# Tuning a minibinder against CcmA

The target was the cell shape determination protein CcmA.

Target sequence: MLNRKRRERHQASDDTSLIARGTVIRGDLCFRGALHLDGRVEGTIVAEGEDAMFTLSEHGQVDGEIRVPHAILNGHVTGDVWVTTRLELSAQARIDGNLRYHTLEMAAGAQINGSISREGDGGEAAAPHELPAPAETEEAVSA

Starting binder: SHSEFLKAIIKFMQKNKDKKNMRLIIGGDDDKPEQYFKIDGKVYDLTSGFIATIKDGRLIITKQ

All structures here were modeled, so every effect on binding is a prediction rather than a measurement.

## 1. I26L and I51E

The first variant, carrying the binder swaps I26L and I51E, ranked worse than the starting design, which remained the template, the best design so far. In strand 1, leucine kept isoleucine's packing against target Y101 and L104 and its backbone hydrogen bond to the latter. In strand 4, E51 lost a marginal contact with target P132. The binder shifted, and its E34 lost a salt bridge to target R86, but neither swap could be blamed alone.

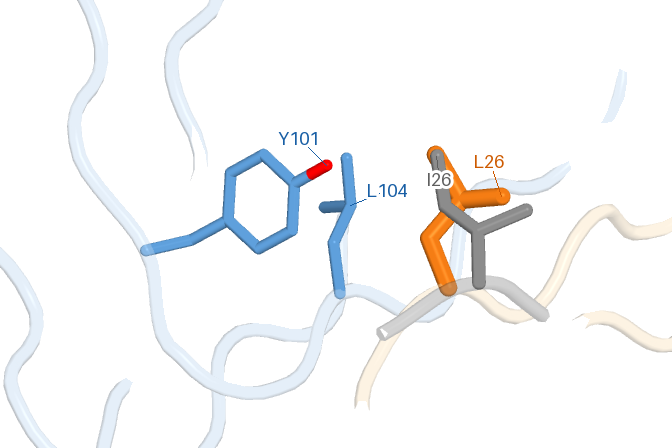
I26L, with the old side chain in gray, the new one in orange, and target Y101 and L104 in blue. These views use one predicted model apiece and draw its polar contacts as dashes; some don't hold up in repeat predictions, and the text doesn't count them.

## 2. D29S and T53Y

Predicted affinity fell sharply with D29S and T53Y. The binder's loop residue D29 had hydrogen-bonded to target H102, whereas T53 in strand 4 had no stable partner. The variant could not be placed reliably on the target. Serine may have been too short to keep the bond, or the bulky tyrosine may have disturbed the binder's fold.

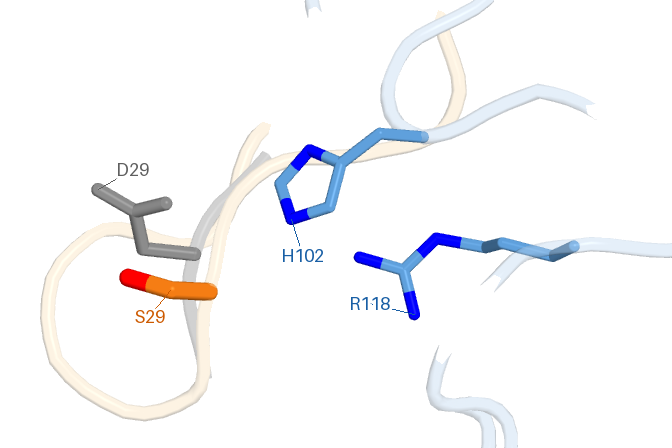
D29S beside target H102 and R118.

## 3. H2E, M13L, I26L and Q35I

Combining H2E, M13L, I26L and Q35I left predicted binding about unchanged. In a shifted pose, helix residue L13 packed against target M106 and A108 and formed a backbone hydrogen bond with target G109, suggesting that leucine could stand in for methionine. L26 preserved the old contacts, while binder positions 2 and 35 lost only glancing ones. The template was kept.

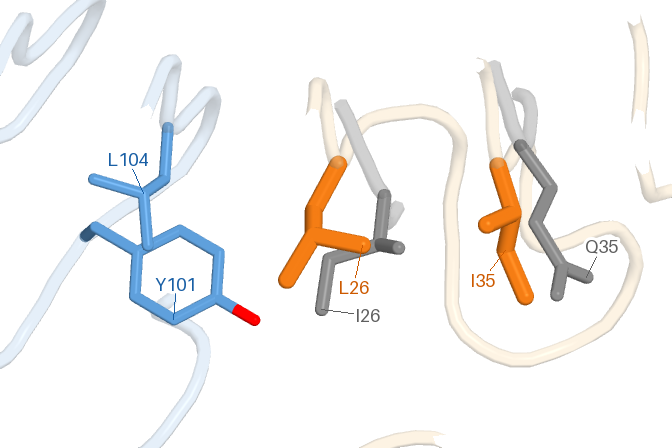
I26L and Q35I, shown with target Y101 and L104.

## 4. M13F, K19L, I25E and D29H

The variant with M13F, K19L, I25E and D29H ranked level with the template and was not adopted. Binder F13 still lay against target A108, which loop residue L19 only brushed. In strand 1, I25 had packed against target E105; glutamate put a like charge beside that residue but gained a salt bridge to target R86, effects that may have offset each other. H29 lost the bond to target H102, so that bond appeared dispensable here.

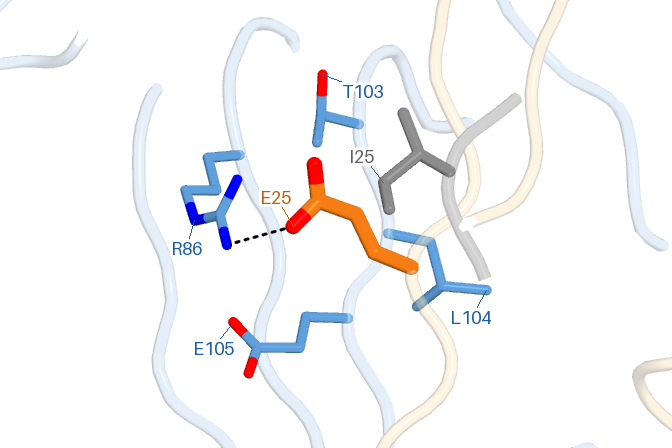
I25E among target R86, T103, L104 and E105.

## 5. H2F, K7N, M22F and I26D

With H2F, K7N, M22F and I26D, predicted binding was much weaker, and no dependable pose emerged. Binder H2 and K7 had made little or no contact, while M22 in strand 1 had rested against target A108. The likeliest culprit was I26D, since burying a charge against target Y101 and L104 would be costly, although it was not tested alone.

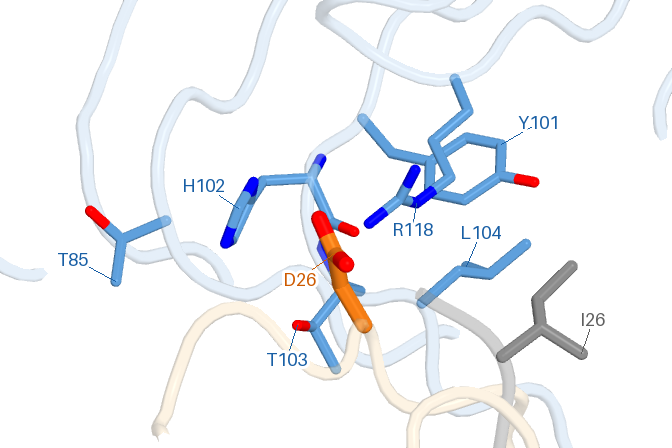
I26D overlaid on the template's pose, near target Y101, H102 and L104.

## 6. H2I, M22Y, V43E and I61L

Predicted affinity rose with H2I, M22Y, V43E and I61L. Near the binder's N-terminus, H2 had only grazed the target, but I2 packed against target I116. In strand 5, L61 likewise replaced a faint contact with packing against target V141. Y22 kept the backbone bond to target A108 and added a hydrogen bond to the backbone of target S142, while position 43 in strand 3 stayed out of contact. Extra hydrophobic packing plausibly helped, though no swap could take sole credit. This variant became the template.

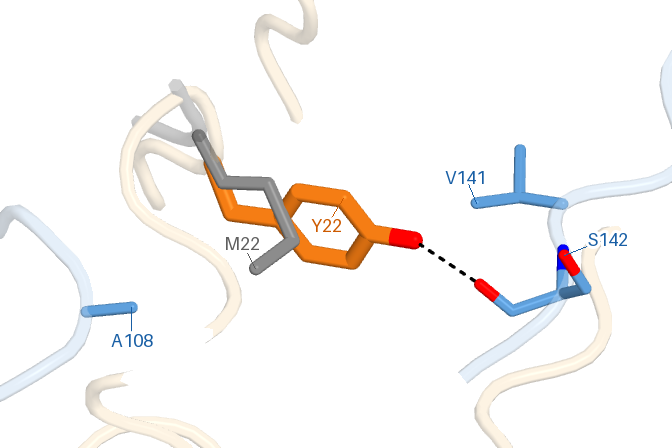
M22Y with target A108, V141 and S142.

## 7. Q14R and R23Y

The pair Q14R and R23Y ranked far worse. In the template, helix residue Q14 had packed against target M106 and Q111, and R23 in strand 1 had formed a salt bridge with target E105. The variant gave no trustworthy pose. Tyrosine could not supply the positive charge, and arginine may have fitted poorly in glutamine's place.

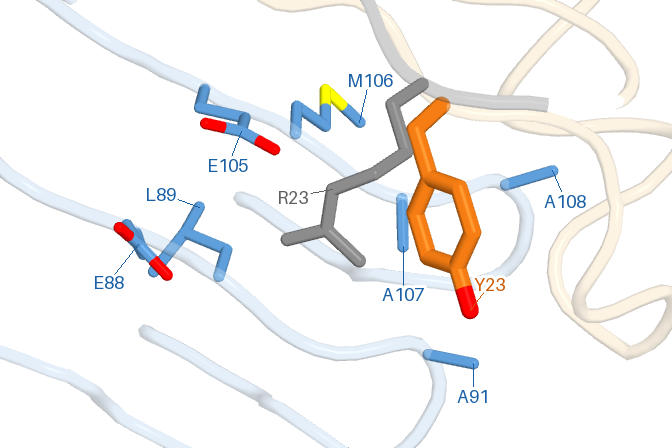
R23Y overlaid on the template's pose, near target E88, E105 and A107.

## 8. L24V and L46R

A binder bearing L24V and L46R was predicted to bind much worse, and its position on the target was uncertain. L24 had paired with target M106 through the backbone, which valine could also do, and loop residue L46 had no lasting contact. The contacts therefore did not explain the loss; altered packing within the binder was one possibility.

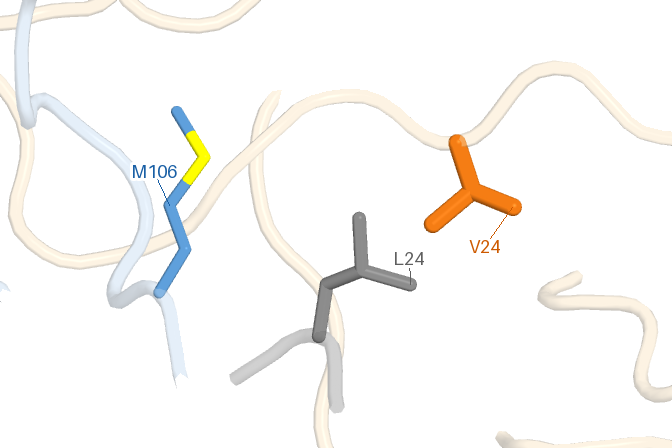
L24V overlaid on the template's pose, beside target M106.

## 9. R23K, D29A, K42R and L61I

Together, R23K, D29A, K42R and L61I made predicted binding far weaker, leaving no reliable pose. Binder R23 and K42 had formed salt bridges with target E105 and E139, respectively, and both swaps kept the charge while changing its reach and geometry. Alanine removed the group that bonded to target H102, and L61I withdrew the leucine that met target V141. Although most of these swaps were conservative, the combination was poorly tolerated.

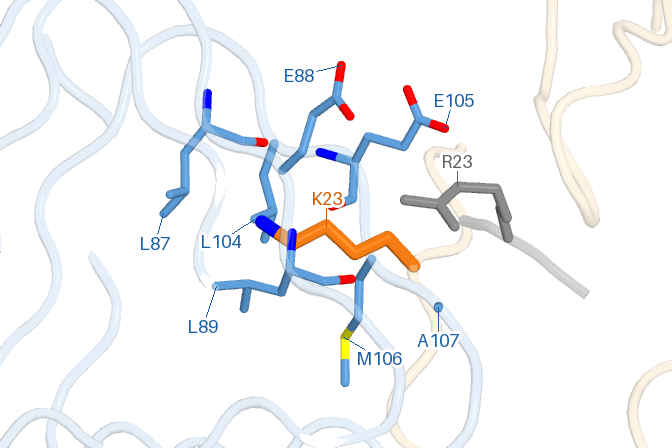
R23K overlaid on the template's pose, near target E88 and E105.

## 10. Y22Q and D29T

Predicted affinity fell steeply after Y22Q and D29T, and the complex could not be modeled with confidence. Glutamine removed the tyrosine that had reached target S142, and threonine replaced the aspartate bonded to target H102. Because variant 4 had lost the latter bond without a net penalty, that loss alone was an unconvincing explanation.

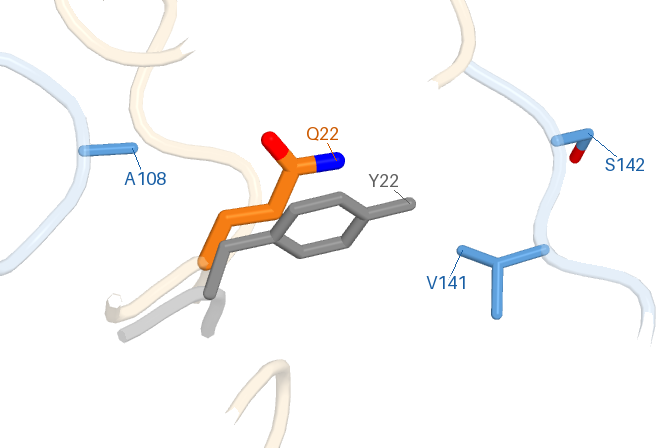
Y22Q overlaid on the template's pose, with target A108, V141 and S142.

## 11. S3A, K19R, I25A and R58M

The set S3A, K19R, I25A and R58M ranked much worse and yielded no credible pose. Binder S3 had scarcely met the target, K19 and strand 5 residue R58 had both leaned on target A143, and I25 had packed against target E105. Alanine may have weakened strand 1, since it offers less surface and favors strands less than isoleucine, but the other swaps could also have contributed.

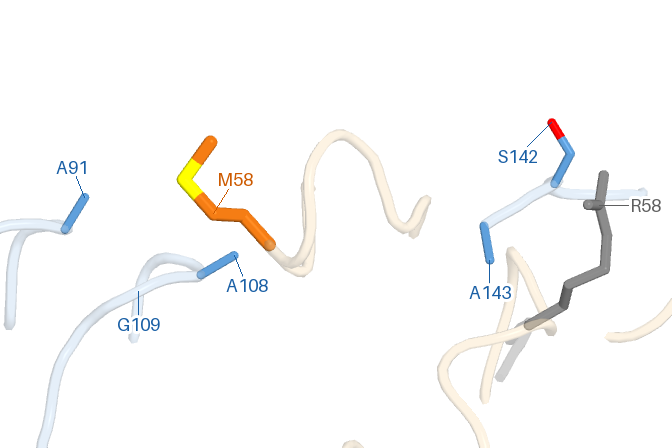
R58M overlaid on the template's pose, near target A108, S142 and A143.

## 12. I26L and T62K

With I26L and T62K, the binder was predicted to bind better and became the new template. L26 retained the packing against target Y101 and the backbone bond to target L104, though it no longer packed against the latter. In strand 5, K62 gave up threonine's contact with target A133. These contacts did not account for the gain. I26L had now appeared in worse, unchanged and better variants, so the accompanying swaps or the template probably mattered.

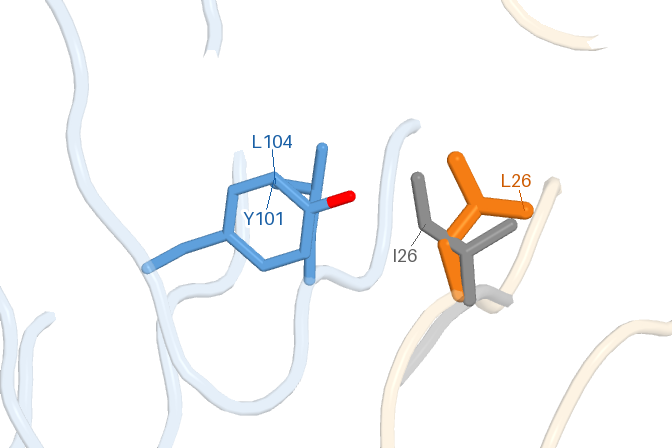
I26L next to target Y101 and L104.

## 13. I10L and M13W

The helix swaps I10L and M13W made predicted binding much weaker. Binder position 10 still met target M106 but exchanged target I116 for I112. W13 kept methionine's packing partners yet lost the backbone bond to target G109. As the pose moved, binder Q14 also lost its bond to target Q111. Since leucine and phenylalanine had been tolerated at position 13, tryptophan may have been too large, although I10L could have been responsible instead.

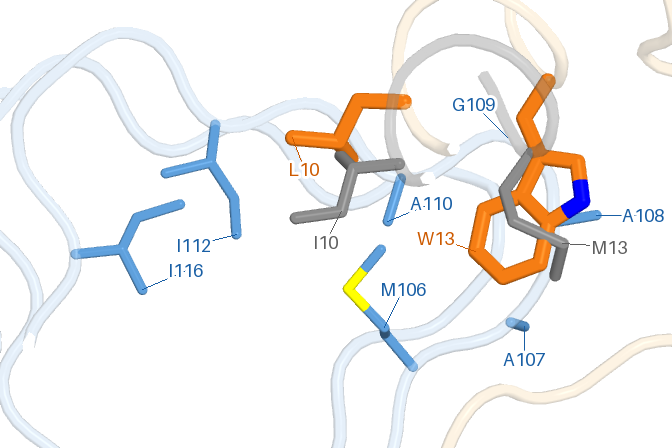
M13W and I10L with target M106, A108, G109, I112 and I116.

## 14. L6E and Q35F

Predicted binding grew stronger with L6E and Q35F, and both entered the template. Neither position 6 in the helix nor position 35 in strand 2 held a steady contact before or after. The pose shifted, with binder G27 gaining a backbone hydrogen bond to target R118, while binder D30 lost its salt bridge to that arginine and approached the like-charged target D121. The benefit was presumably indirect, as these mixed changes offered no clear explanation.

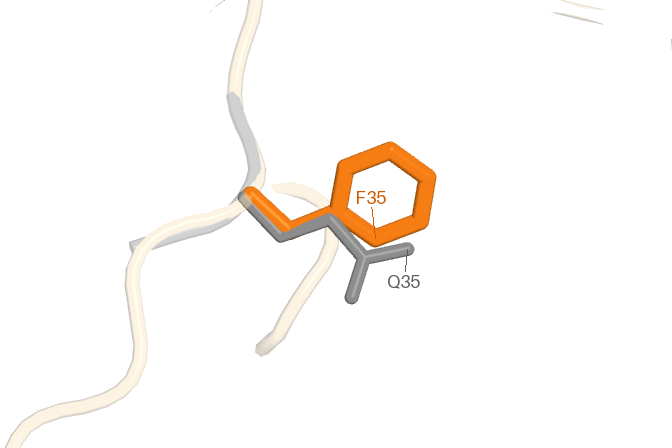
Q35F, with no target residue near enough to be drawn.

## 15. Y22F, L24K, T47I and I60L

The variant carrying Y22F, L24K, T47I and I60L was predicted to bind far worse and had no well-defined pose. Binder Y22 and L24 had made backbone bonds to target A108 and M106, whereas T47 in a loop and I60 in strand 5 had little or no contact. Lysine may have disrupted hydrophobic packing that supported strand 1. That would agree with variant 8, though neither isolated position 24.

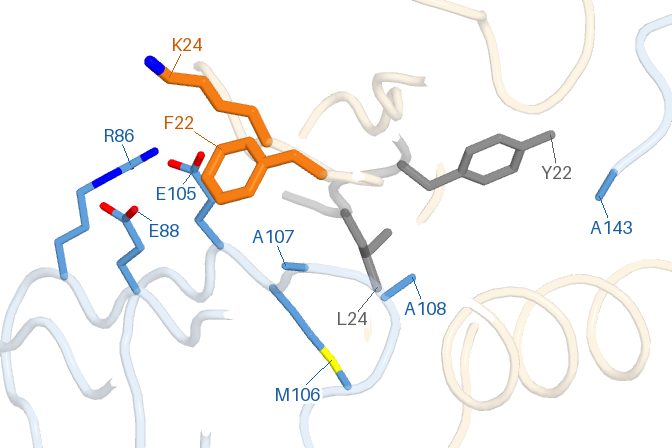
Y22F and L24K overlaid on the template's pose, near target E105, M106 and A108.

## 16. S1Y and L59Q

S1Y and L59Q brought a large fall in predicted affinity. Where the terminal serine had barely reached the target, Y1 formed a backbone bond with target R118 and packed against target G123. However, the binder shifted, and its G27 and G28 lost backbone bonds to target R118 and H102, respectively. Position 59 in strand 5 had no steady contact in either design. The new contacts may have displaced the loop, or glutamine may have destabilized the fold.

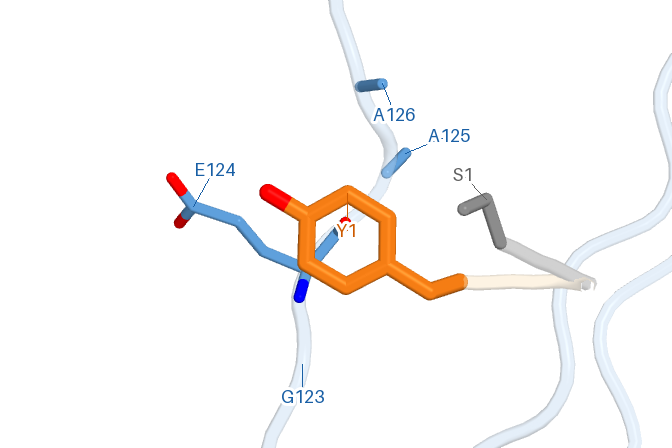
S1Y alongside target G123, E124, A125 and A126.

## The resulting design

Variant 14 was the best overall and ranked far better than the start, with a confidently modeled interface. It carried H2I, L6E, M22Y, I26L, Q35F, V43E, I61L and T62K.

Final binder: SISEFEKAIIKFMQKNKDKKNYRLILGGDDDKPEFYFKIDGKEYDLTSGFIATIKDGRLILKKQ

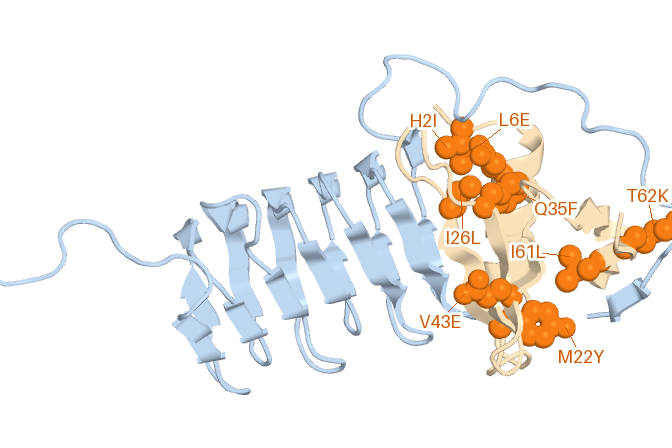
The final complex, with the target in pale blue, the binder in pale orange, and side chains that differ from the start as orange spheres.

## What CcmA wanted from a binder

The predictions favored a binder strand paired with the target's backbone, with binder positions 22, 24 and 26 bonded to target A108, M106 and L104, and loop residue G28 extending the pairing to target H102. The preferred strand had tyrosine at 22, arginine at 23 facing target E88 and E105, leucine at 24, isoleucine at 25, and leucine or isoleucine at 26 against target Y101.

Beside this strand, the models favored medium-sized hydrophobic side chains at binder positions 2, 10 and 13, together covering target Y101, M106 and I116. Binder Q14 added hydrogen bonds to target Q111 and I112, E34 a salt bridge to target R86, and L61 a backbone bond to target V141.

The predictions disfavored variants that put a charge at 24 or 26, replaced R23, trimmed I25 to alanine, or combined tryptophan at 13 with leucine at 10. Because every variant carried several swaps, these preferences remained inferences from combinations.